# Designing a minibinder for a Halobacteriales alpha-amylase domain-containing protein

The target is an alpha-amylase domain-containing protein from Halobacteriales.

Target sequence, possibly a single domain: RNLAGGETYWRHADSDLGVYERYNNLLVGINNGGSSRTQSVYTSWTNTTLHDYSGTAGDVTTDGSGWVDITVPSEGWVFYAPN

Starting binder sequence: MSRLDRLFEALAAAFGDLSDERRRALRRMMELMAEGDPDDLINFALFKAHRRSRPEREAIHSALAELLGYRSAAELVERVRRRDSPVGEILRRQ

A model of the two together, with the target as the first chain:
Amino acid sequence: RNLAGGETYWRHADSDLGVYERYNNLLVGINNGGSSRTQSVYTSWTNTTLHDYSGTAGDVTTDGSGWVDITVPSEGWVFYAPN
Amino acid sequence: MSRLDRLFEALAAAFGDLSDERRRALRRMMELMAEGDPDDLINFALFKAHRRSRPEREAIHSALAELLGYRSAAELVERVRRRDSPVGEILRRQ
Repeated sequence: RNLAGGETYWRHADSDLGVYERYNNLLVGINNGGSSRTQSVYTSWTNTTLHDYSGTAGDVTTDGSGWVDITVPSEGWVFYAPN
Repeated sequence: MSRLDRLFEALAAAFGDLSDERRRALRRMMELMAEGDPDDLINFALFKAHRRSRPEREAIHSALAELLGYRSAAELVERVRRRDSPVGEILRRQ
């Protein structure tokens, strides 16, 4: 198990779409479904622009409460981190 | 072939027809995860695997176990299925 500061937080999980945050490090989305999914998720970042290092999605910016909408392509993934 | 290469090929196959660009992106992400906490690879790989056919799922489990130094895919599964997490829940239901 991870120590504090390295915890994994599953921000969303259903049979097709999983989204987890490595606390203050990464936000990873995996979509096993046949359709693109846009999902609102809570994160540890407020007012922060995240960049998708998988190259599949554009930048997204979390709001003042830490929420952000991410879009994960069908049968794909996204790999977000702050710059 | 590195141990990461084996897991990479199993995951790339599970994603289907990835372009060369997408294959490179997946590889870079896996390398970053491997340098960090192995839980990233476990979460990513097991969530991808759970909707795959049994042979694909077993290949991913086997490659992941080898990469992370487990005795076998069965040992990896036993350890992870005990977790309070979606991937643990998936493994408890299989």

All structures and outcomes here are model predictions rather than measurements, and real binding may differ.

## The third helix and the target loop around S15

The first variant, R51L, scores level with the starting design, which remains the working design. In the loop after the binder's third helix, arginine hydrogen-bonds to the backbone of target S15, forms a salt bridge with D16 and touches N32. Leucine keeps only the N32 contact, so the two polar interactions appear dispensable here.

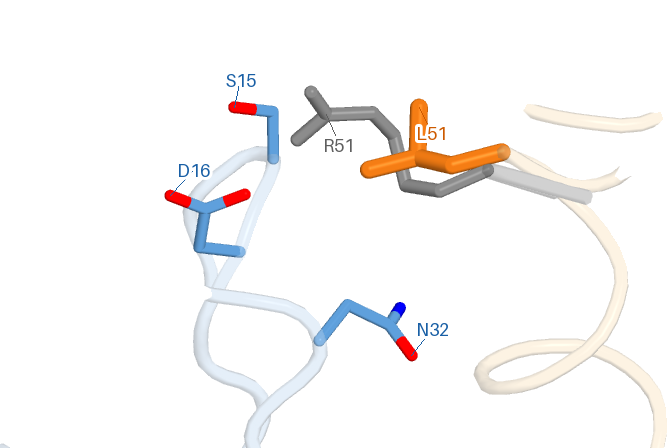
R51L beside target S15, D16 and N32, with the old side chain gray, the new one orange and target residues blue. The close-ups each come from a single predicted structure, whose polar contacts are dashed; some don't hold up in repeat predictions, and the text doesn't count them.

F15Y with F47Y scores far below the working design. In the binder's first helix, Y15 keeps target E75 and W77 but loses G76. In the third, Y47 retains W10, L17, G18 and I30, loses D16, and adds hydrogen bonds to the target backbone at D14, L17 and G18. Burying a hydroxyl can cost more than its bonds repay, but either tyrosine could be responsible.

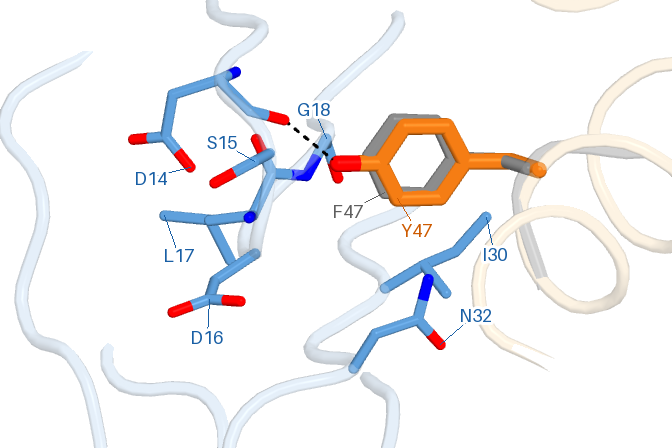
F47Y among target residues D14 to G18, I30 and N32.

F47L alone is strongly disfavored by the calculation. Leucine still meets target W10 and I30 and picks up Y20, but it no longer reaches D16, L17 or G18. Binder H50 also loses its packing against target S15. The smaller side chain probably leaves this pocket underfilled.

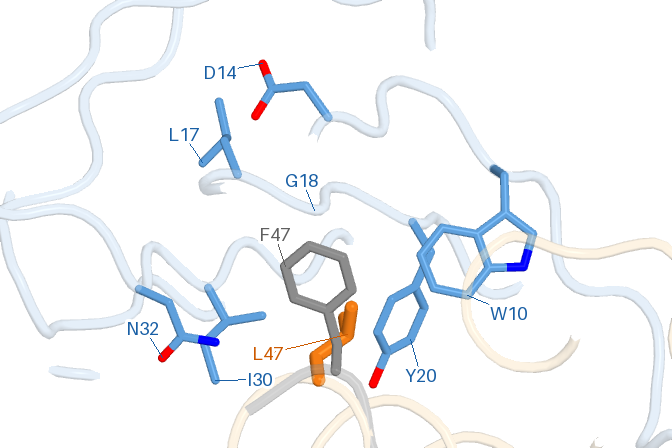
F47L with target W10, L17, G18, Y20 and I30.

Pairing D37V with F47L gives a variant that scores below the working design. L47 again misses target D16 and L17. In the loop before the third helix, V37 lies against target R22 without the salt bridge that aspartate makes. The drop is smaller than with F47L alone, which hints that valine offsets some of the loss.

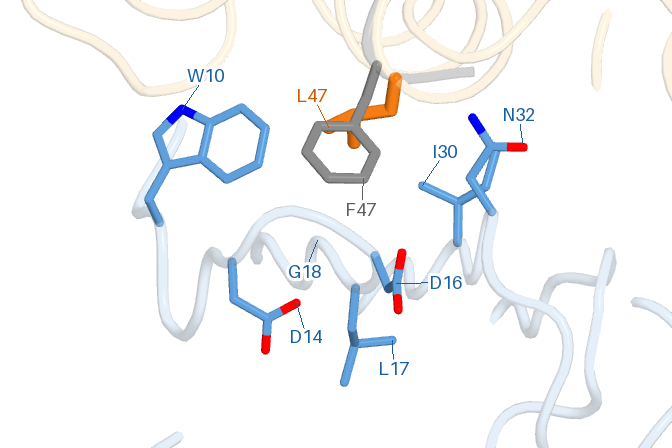
F47L, from the variant with D37V, near target W10, L17, G18 and I30.

The calculation favors L32V with H50Q, and this variant becomes the working design. V32, in the second helix, rests on target F79 as leucine does. Q50, in the third, gives up histidine's hydrogen bond to the target S15 backbone and only grazes S15 and N32. These contacts do not explain the gain, and neither substitution can be credited alone.

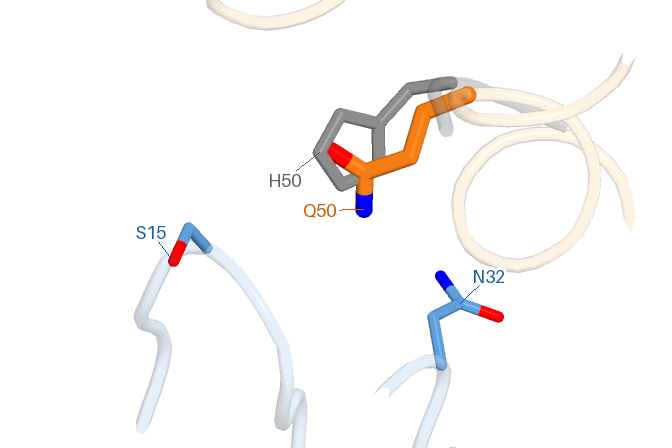
H50Q next to target S15 and N32.

F47W scores above the working design and is carried forward. Tryptophan keeps the packing against target W10, L17, G18 and I30, along with the backbone hydrogen bond to N32, and extends to A13 and D14. It also hydrogen-bonds to the target backbone at D16 and I30. The larger ring system, which carries a hydrogen-bond donor, seems to suit a hydrophobic pocket edged with backbone groups.

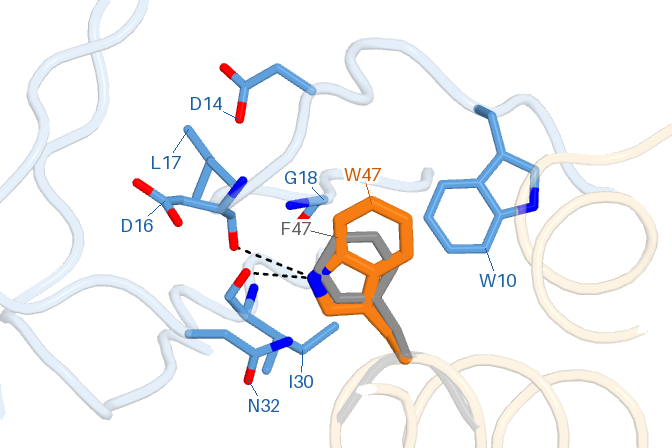
F47W surrounded by target W10, D14, D16, L17, G18, I30 and N32.

## The ends of the third helix and nearby loops

With D40S, the calculation shows essentially no preference, and aspartate stays. Near the start of the third helix, serine loses the salt bridge to target R22 but still touches that residue. It keeps the backbone hydrogen bond to target Y20 and adds packing and another hydrogen bond there, which may balance the loss.

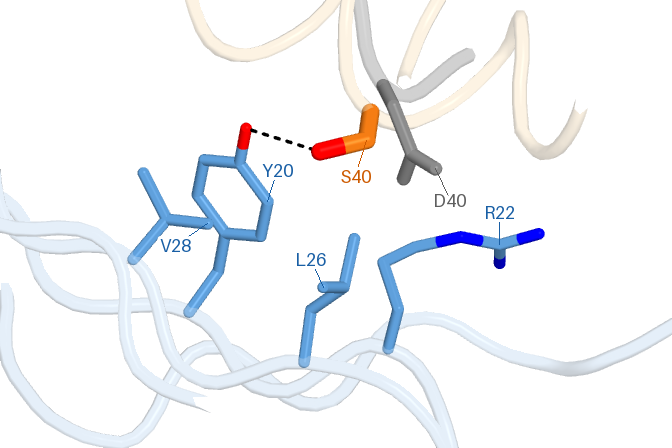
D40S near target Y20, R22, L26 and V28.

K48D together with P86V is heavily disfavored. Binder K48 forms a salt bridge with target E75, whereas aspartate has the same charge as E75 and only brushes N32. In the sixth helix, V86 keeps target W10 but loses proline's contact with A13. Binder W47 also loses its hydrogen bond to D16. Binder R52 takes up a salt bridge with E75, evidently without rescuing the pair.

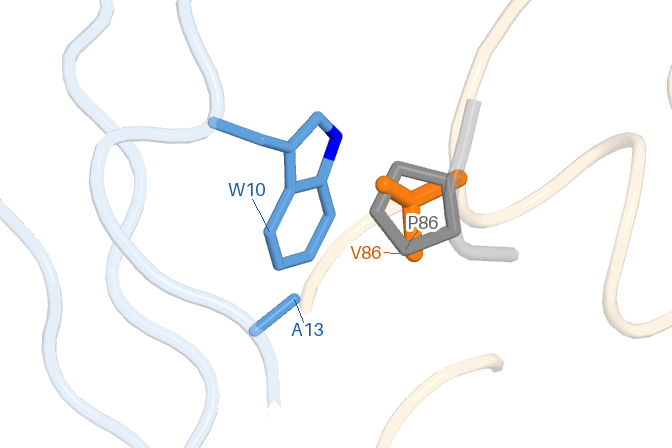
P86V beside target W10 and A13.

W47L falls far below the working design. Leucine gains target Y20 but gives up A13, D14 and L17, as well as the hydrogen bonds to D16 and I30. Binder R51 loses its hydrogen bond to S15 too. As with F47L, the likely cause is too little side chain for the pocket.

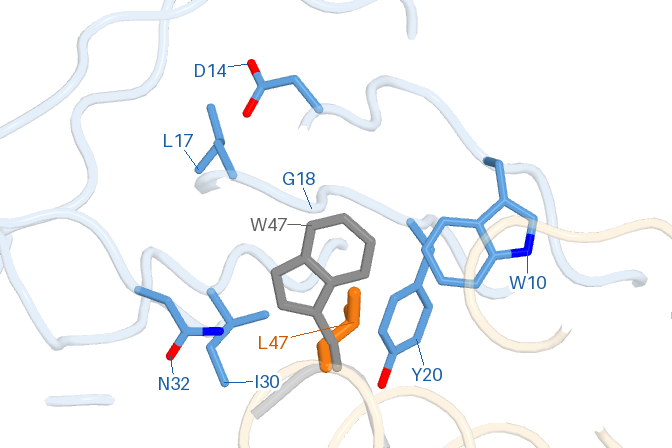
W47L with target W10, D14, L17, G18, Y20 and I30.

D37V combined with R51K is favored and becomes the working design. V37 again drops the salt bridge while staying against target R22. K51 reproduces arginine's hydrogen bond to the target S15 backbone and its salt bridge with D16. No new contact explains the improvement. It agrees with the earlier hint about valine, but this variant does not separate the two substitutions.

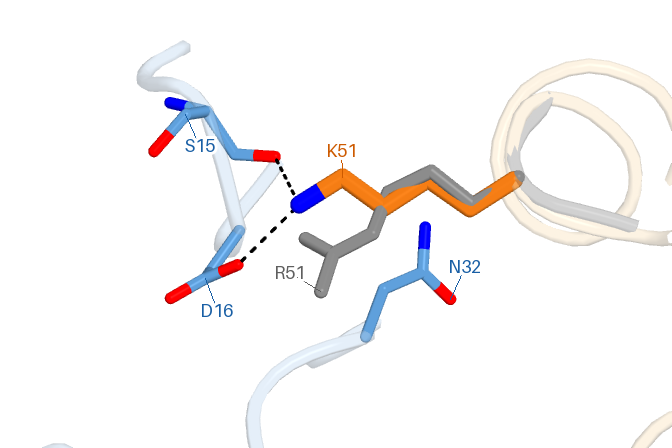
R51K facing target S15, D16 and N32.

## The surface around target W77 and F79

The calculation disfavors F15D with D39N. Binder F15 covers target E75, G76 and W77, while aspartate makes only marginal contact and brings a negative charge near E75. The salt bridge from binder K48 to E75 disappears, as does the contact of binder M29 with W77. Position 39, in the third helix, hardly meets target T8 in either form, so position 15 is the likelier cause.

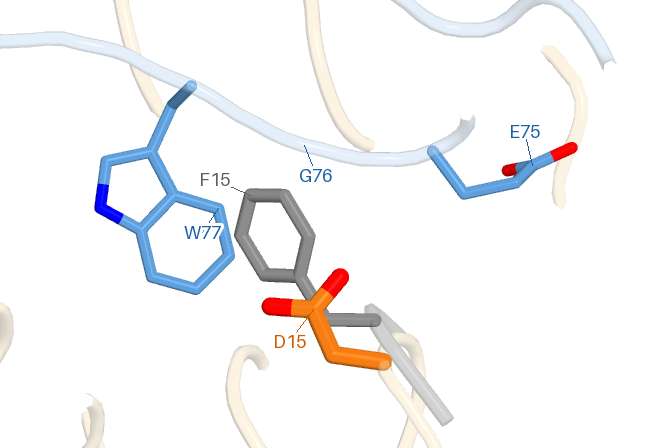
F15D beside target E75, G76 and W77.

L18E scores below the working design. From the loop between the first two helices, leucine lies against target W77, whereas glutamate makes no stable contact with the target. This single substitution suggests that nonpolar cover over the tryptophan ring matters.

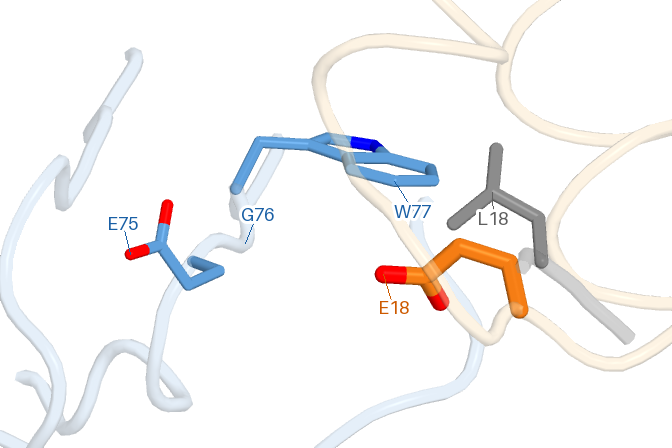
L18E near target E75, G76 and W77.

A variant carrying F15R and M29Y is disfavored. R15 touches only target E75, without forming a salt bridge. In the second helix, Y29 keeps target F79, gains L26 and V28 and hydrogen-bonds to Y20, but leaves W77. Binder R22 loses W77 as well. The new contacts apparently do not make up for three binder side chains withdrawing from that ring.

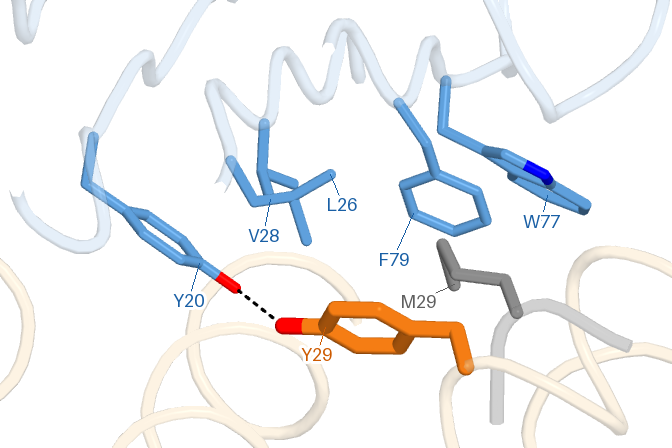
M29Y among target Y20, L26, V28, W77 and F79.

L18I with F44Y scores far below the working design. Isoleucine, which branches closer to the backbone than leucine, scarcely reaches target W77. In the third helix, Y44 keeps target I30 and W77 but trades V28 for F79, and binder F15 loses E75 and G76. Altered shape at 18 or a hydroxyl in the nonpolar patch at 44 could each disturb the fit.

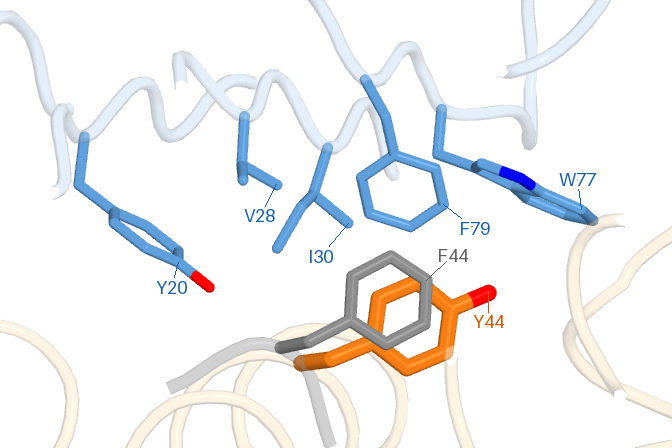
F44Y with target Y20, V28, I30, W77 and F79.

For F15V with K51T, the calculation is strongly unfavorable. V15 retains only target W77. T51 touches target N32 but loses the bonds to S15 and D16, and the second helix loses its contact with T56. Because R51L shed the same polar bonds without penalty, the missing ring at 15 is the more plausible cause, although that comparison comes from an earlier design.

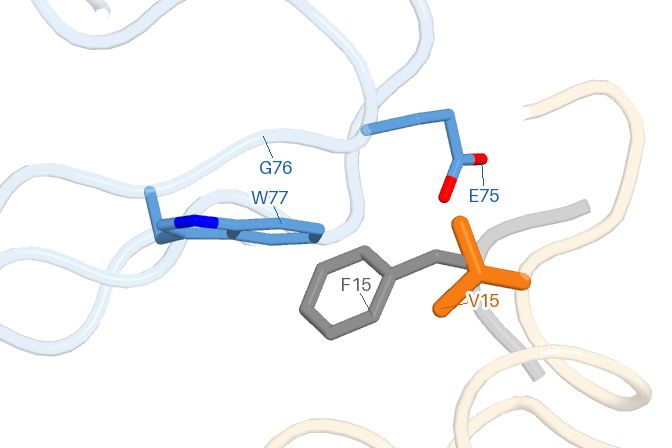
F15V next to target E75, G76 and W77.

M29L with V32E scores below the working design. L29 meets target W77 and F79 just as methionine does. E32 stays against target R1 without forming a salt bridge and loses valine's contact with F79. That lost nonpolar contact may account for the drop, though the two substitutions are not tested separately.

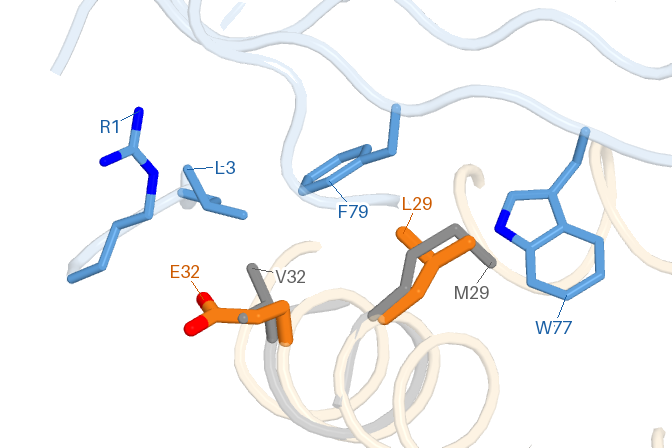
M29L and V32E near target R1, L3, W77 and F79.

## The interface as a whole

The best design carries L32V, D37V, F47W, H50Q and R51K. It scores far above the starting design, and its interface is predicted with confidence.

Final binder sequence: MSRLDRLFEALAAAFGDLSDERRRALRRMMEVMAEGVPDDLINFALWKAQKRSRPEREAIHSALAELLGYRSAAELVERVRRRDSPVGEILRRQ

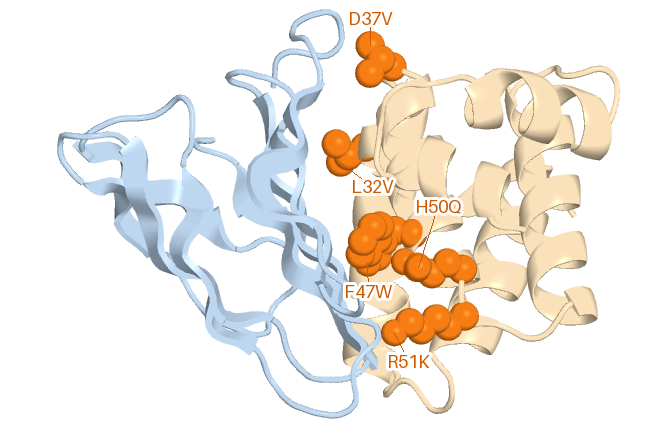
The final complex, with the target pale blue, the binder pale orange and side chains that differ from the start as orange spheres.

The predictions favor a large aromatic side chain at binder position 47, in the pocket formed by target W10, L17, G18 and I30. Tryptophan scores above phenylalanine there, and leucine far below both. Binder N43, P86 and V87 also contact target W10, although none is tested alone.

They also favor nonpolar cover over target W77 and F79, supplied by binder F15, L18, L26, M29, V32 and F44. Only L18 is tested alone, but every variant that places a charge or a hydroxyl in this group is disfavored, as is the one that shrinks F15 to valine.

Salt bridges at the rim appear to matter less. The calculation tolerates losing them at binder positions 37, 40 and 51, while K48 opposite target E75 is best left positive on the evidence of one paired variant. The changes to avoid are those that underfill the position 47 pocket or give up nonpolar packing on W77 and F79, even when they add hydrogen bonds.